User: The target is a bacterial zinc transporter.

Target sequence: MSHHDHDDHHHNDGHAHAHSHSHHHDHAPAEMSFPEKMIKLLDHWIKHNDEHAKTYKGWADQARQNHLGRAALLIEEAAAMNLAVNEKFEQARALVDKK

Starting binder: KKKKKKDDRDEREEIEELLEIVKEILRLLKAQAKALYRIQSEMKNGGDKDFSKAIEKIIKELMKFLKFIIDELEKFLKEYFDKKQ

Predicted structure:
């Protein structure tokens, strides 16, 4: 059951992050429209923010392993703001992609 | 009628709405940096030098990301307005 609705298909659209089809006809040859350029830029920013979230989680895990649970909680709170940032990136992406 | 001319006007309104969303993103990232600076100061005063350094690195990564967003957006807007002229 969890094999189809775990956001995995969202994430795996997935194929969003390493698919050869991206050079296929995903963008106009020679010239991209403003929406196409903005979508690529937003996708890049989302990936970058995801790497930041992974970095924050790694530091929180290290803090917890070193018995600094209070620091880990505080870092996780900062990481939660990263989720809000990605939600806003995705809102911007949906705005541009609708047109 | 919604062909090129009206699409250009709609595109500008979309750009303005997009910029407001990005401004909110930058505000959130700045708030995150301020929270992390406070945490770093508390850990530095509490003698947790290793974790103070770890948080400092996180803040530097966050500030780089913030600058990256601003620089890329400015570059993109310059290209957009230059092409429209």
């Amino acid at each position: 059951m969890s094999h189809h609705d775990h956001d995995d298909h969202h994430h795996n659209d997935g194929h969003a992050h390493a698919h050869s089809h991206s050079h296929h006809h995903d963008h106009a040859p020679a010239e991209m429209s403003f929406p196409e350029k903005m979508i690529k830029l937003l996708d890049h920013w989302i990936k970058h923010n995801d790497e930041h979230a992974k970095t924050y989680k790694g530091w929180a895990d290290q803090a917890r392993q070193n018995h600094l649970g209070r620091a880990a909680l505080l870092i996780e709170e900062a990481a939660a703001m990263n989720l809000a940032v990605n939600e806003k990136f995705e809102q911007a992406r949906a705005l541009v992609d609708k047109k | 009628k919604k062909k090129k001319k009206k699409d250009d006007r709609d595109e500008r309104e979309e750009i303005e709405e997009l910029l407001e969303i990005v401004k909110e993103i930058l505000r959130l990232l700045k708030a995150q940096a301020k929270a992390l600076y406070r945490i770093q100061s508390e850990m530095k005063n509490g003698g947790d030098k290793d974790f103070s350094k770890a948080i400092e690195k996180i803040i530097k990564e966050l500030m780089k990301f913030l600058k990256f967003i601003i620089d890329e957006l400015e570059k993109f807007l310059k290209e957009y307005f230059d092409k429209k002229q």

Model: Every structure and binding effect here is predicted computationally, and none is measured.

User: What does L18Y do in the binder's first helix?

Model: The starting design, our reference, has no reliable pose, so L18 has no known partners. The mutant scores below it. It also lacks a dependable placement, leaving the drop unexplained.

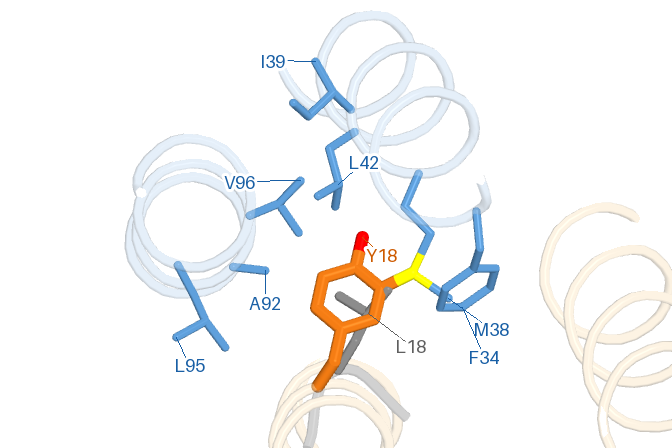
L18Y near target A92, L95 and V96, with the old side chain gray, the new one orange and target residues blue. These views use one predicted model apiece and draw its polar contacts as dashes; the text follows the consensus of the predictions, so the two can differ.

User: What about I21R with F65M, one in each helix?

Model: Neither old residue has contacts we can trust. Computed binding goes down. The pose stays uncertain, and the edits' effects cannot be separated.

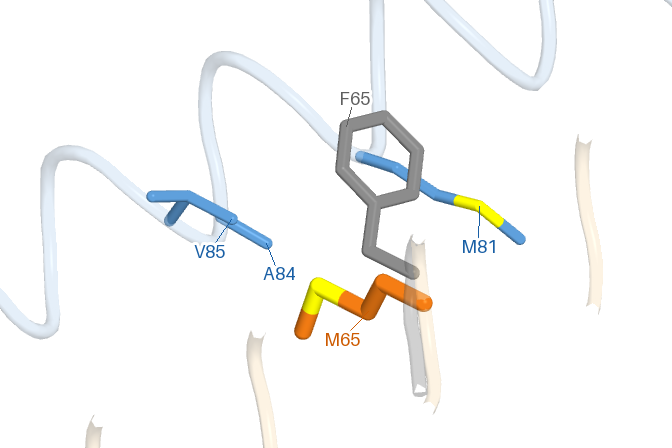
F65M with target M81, A84 and V85.

User: And E17M with L18V?

Model: These first-helix neighbors have no established partners either. The mutant scores about level with the reference, which stays. No clear binding mode emerges.

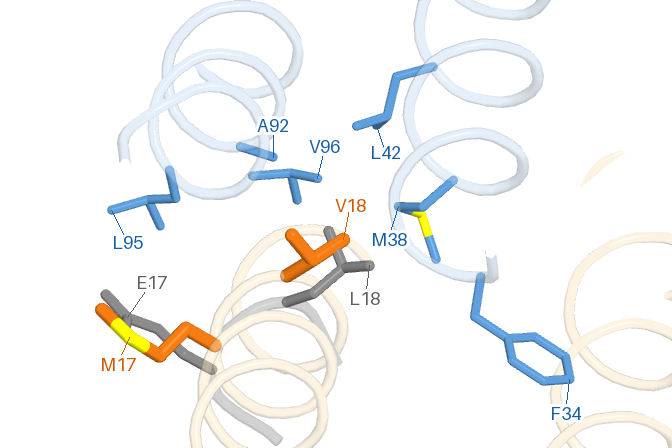
E17M and L18V with target A92, L95 and V96.

User: How does E79Y fare?

Model: E79 sits late in the second helix, with no assignable contacts. This edit is expected to enhance affinity greatly, and the mutant becomes the reference. The complex now has a credible pose, with Y79 against target F34 and P35. An aromatic ring probably suits that nonpolar patch much better than a charged carboxylate.

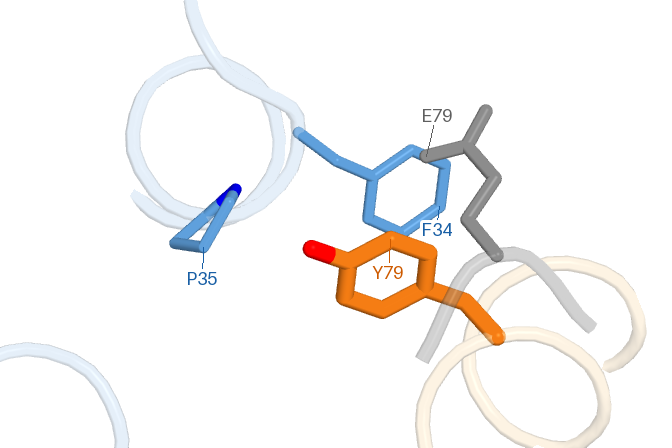
E79Y with target F34 and P35.

User: With Y79 in place, what does E24Y do?

Model: E24, in the first helix, lies against target K88. Computed binding goes down sharply, so the reference stands. The pose becomes unreliable, perhaps because a bulky neutral ring replaces an acid that complements the lysine.

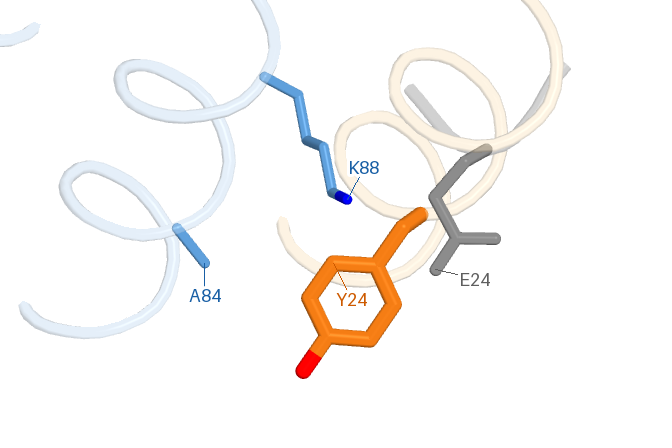
E24Y with target A84 and K88.

User: What about Q32L with I69M?

Model: Q32, in the first helix, touches target M81 and hydrogen-bonds to N82, while I69, in the second, meets target W45 and F89. The mutant scores far below the reference. M69 keeps the same partners, and L32 touches target A78, M81 and N82 but cannot form that hydrogen bond. Binder L62 also leaves target H52 and Y56. The lost bond may matter, though neither edit is tested alone.

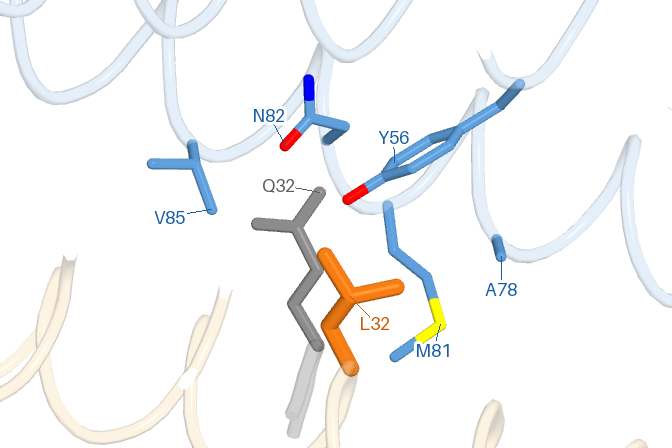
Q32L with target A78, M81 and N82.

User: And E42D with F65Y?

Model: Binder E42 rests on target R70 and A71, and binder F65 on target W45, H48 and H52. Together the edits are expected to reduce affinity substantially. D42 forms a salt bridge with R70 but leaves A71, Y65 loses W45, and binder F76 loses target L41 and W45. Poorer aromatic packing may outweigh the new charge pairing.

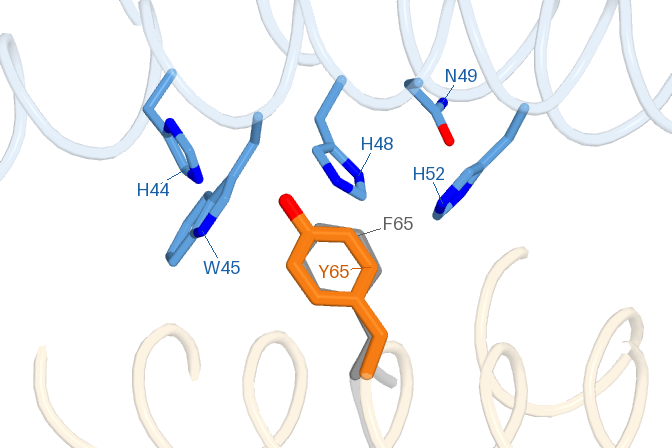
F65Y with target W45, H48 and H52.

User: What happens with F68I and Y79K?

Model: In the second helix, F68 contacts target L41 and W45, and Y79 covers target F34 and P35. Computed binding goes a long way down. No trustworthy pose remains. Removing both rings plausibly strips away nonpolar packing, although each edit's share is unknown.

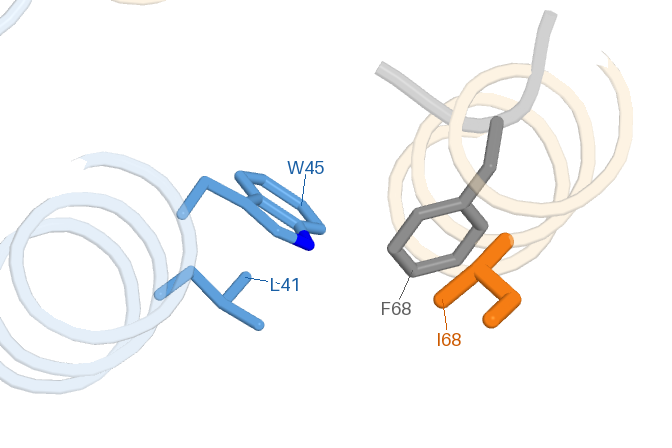
F68I with target L41 and W45.

User: How about E11A with F76Y?

Model: Binder E11 has no consistent partner, whereas binder F76 nestles among target F34, M38, L41 and W45. This pair scores well below the reference. A11 stays out of contact, and Y76 keeps F34 and M38 but trades L41 and W45 for P35 and V96. The hydroxyl may fit poorly in these greasy surroundings, though E11A could contribute.

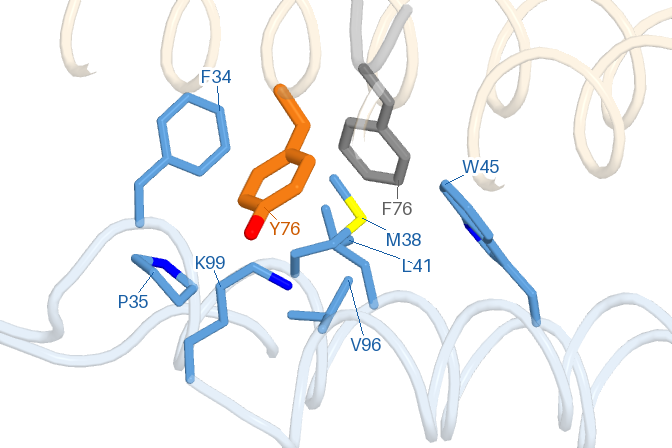
F76Y with target F34, M38, L41 and W45.

User: What does I21K do?

Model: Binder I21 sits against target K88, Q91 and A92. A large reduction in affinity is expected. The binder's placement becomes uncertain, possibly because lysine gives up compact nonpolar packing and brings a like charge near K88.

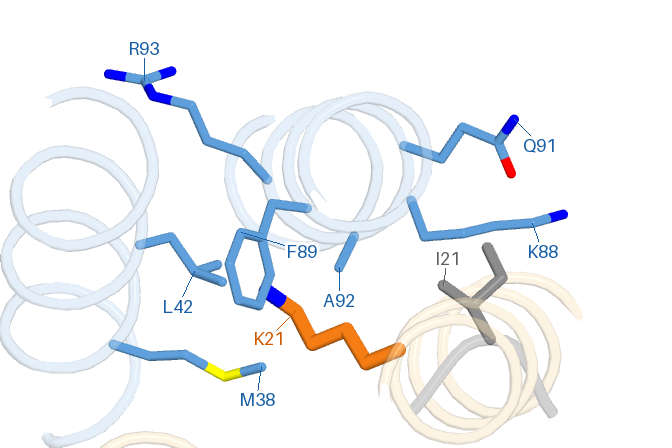
I21K with target K88, Q91 and A92.

User: And L18I?

Model: In the reference, L18 touches target A92, L95 and V96. Computed binding goes down steeply. The pose is no longer dependable. Since the two side chains are isomers, shape probably matters here: isoleucine branches closer to the backbone and is less favorable in a helix.

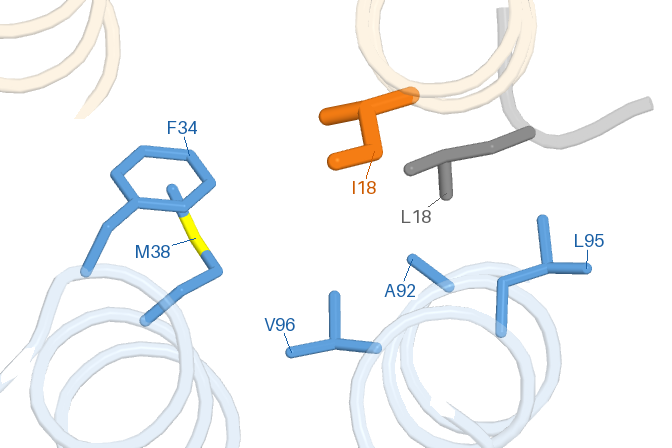
L18I with target A92, L95 and V96.

User: What about K75G?

Model: K75, in the second helix, only grazes target F34. The mutant scores far below the reference. It has no convincing pose, which so slight a contact hardly explains. Glycine may destabilize the helix carrying binder F76 and Y79.

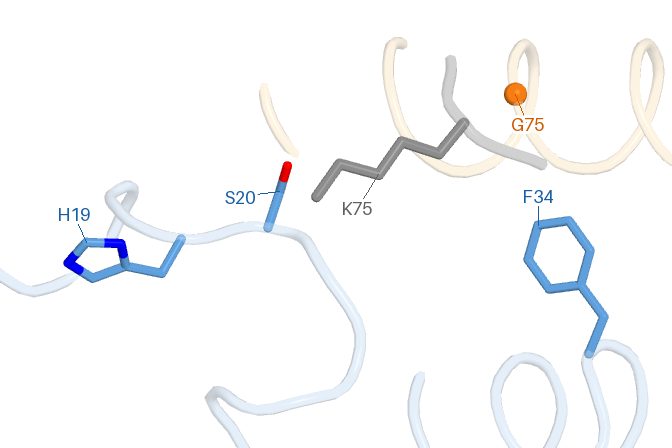
K75G with target H19, S20 and F34.

User: How do E42T and F76L fare together?

Model: E42 lies on target R70 and A71, and F76 on target F34, M38, L41 and W45. They are expected to reduce affinity considerably. T42 makes no lasting contact, while L76 keeps F34, M38 and L41, gains K37 and loses W45. Both smaller side chains may fall short of their former partners.

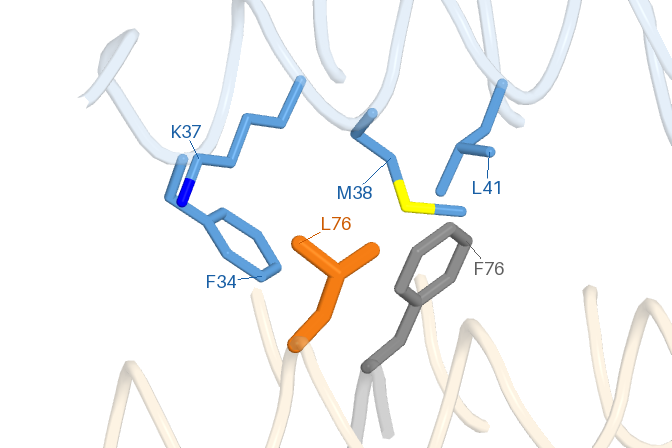
F76L with target F34, K37, M38 and L41.

User: And F76L paired with L29I?

Model: L29, in the first helix, meets target V85, and F76 occupies the same nonpolar cluster as before. Computed binding goes down heavily. This mutant cannot be placed reliably. Every replacement of F76 accompanies a large drop, suggesting that phenylalanine fits best, but each comes with another edit.

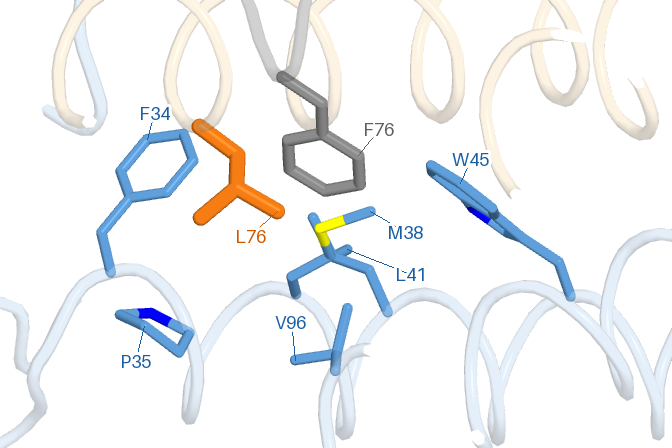
F76L with target F34, M38, L41 and W45.

User: What about K1N with I21T?

Model: K1, at the binder's tip, has no stable contact, and I21 touches target K88, Q91 and A92. The mutant scores much below the reference. N1 remains free, T21 keeps only A92, and distant binder F76 and Y80 lose packing. As with lysine at 21, the likely problem is losing isoleucine's nonpolar bulk, though K1N is not excluded.

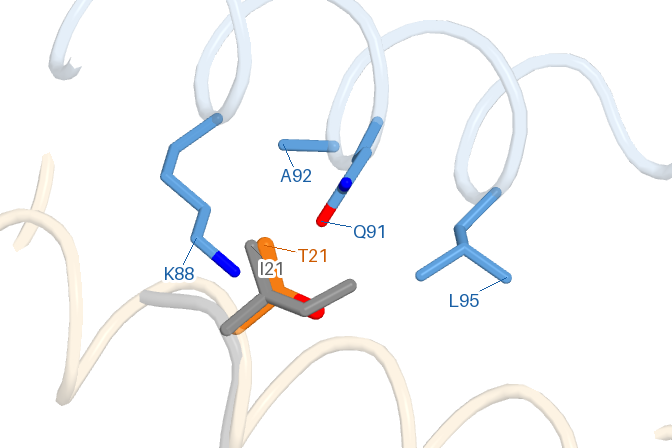
I21T with target K88, Q91 and A92.

User: What do A35T and L62D do?

Model: A35, in the first helix, touches target M81, and L62, in the second, rests on target H52 and Y56. Computed binding goes up, and this mutant becomes the reference. T35 contacts target L74, E77 and A78, while D62 hydrogen-bonds to H52 and Y56 and still lies against Y56. Threonine may fill more space, and aspartate can accept hydrogen bonds from rings that leucine only covers. Either edit or both could account for the gain.

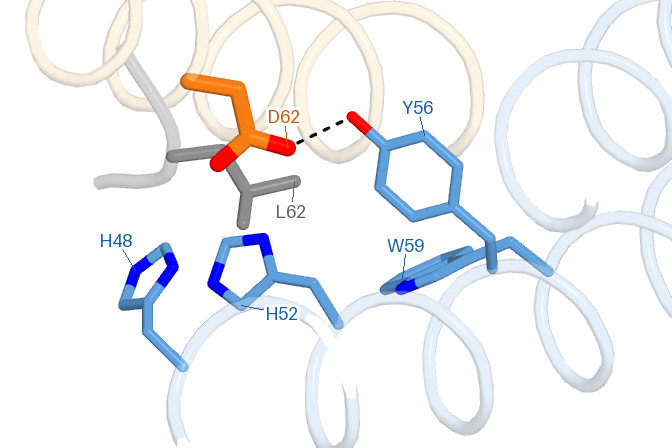
L62D with target H48, H52, Y56 and W59.

User: Which design comes out best overall?

Model: The one carrying E79Y, A35T and L62D, which scores far above the start and has a confidently predicted interface.

Final binder: KKKKKKDDRDEREEIEELLEIVKEILRLLKAQAKTLYRIQSEMKNGGDKDFSKAIEKIIKEDMKFLKFIIDELEKFLKYYFDKKQ

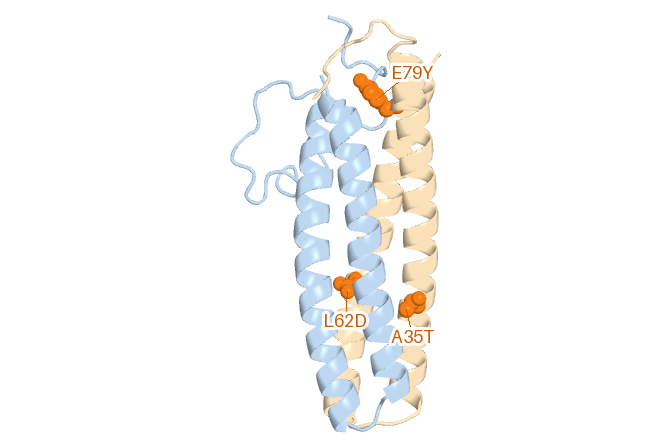
The final complex, with the target pale blue, the binder pale orange and side chains that differ from the start as orange spheres.

User: What does this target want from a binder?

Model: The predictions favor two helices with closely fitted nonpolar side chains. The clearest gain comes from tyrosine at binder position 79, over target F34 and P35. On the first helix, binder L18 suits target A92, L95 and V96, and binder I21 suits target K88, Q91 and A92. Paired edits suggest, less firmly, keeping phenylalanine at binder 65 and 68 around target W45, and at 76 by target F34 and M38.

Polar residues appear useful where they have partners: binder E24 with target K88, Q32 with target N82, E42 with target R70, and D62 with target H52 and Y56, the last favored together with binder T35.

The predictions argue against charged or small polar residues at binder 21, tyrosine at 24, glycine at 75 and even isoleucine at 18, and more tentatively against shrinking the phenylalanines or adding hydroxyls to them.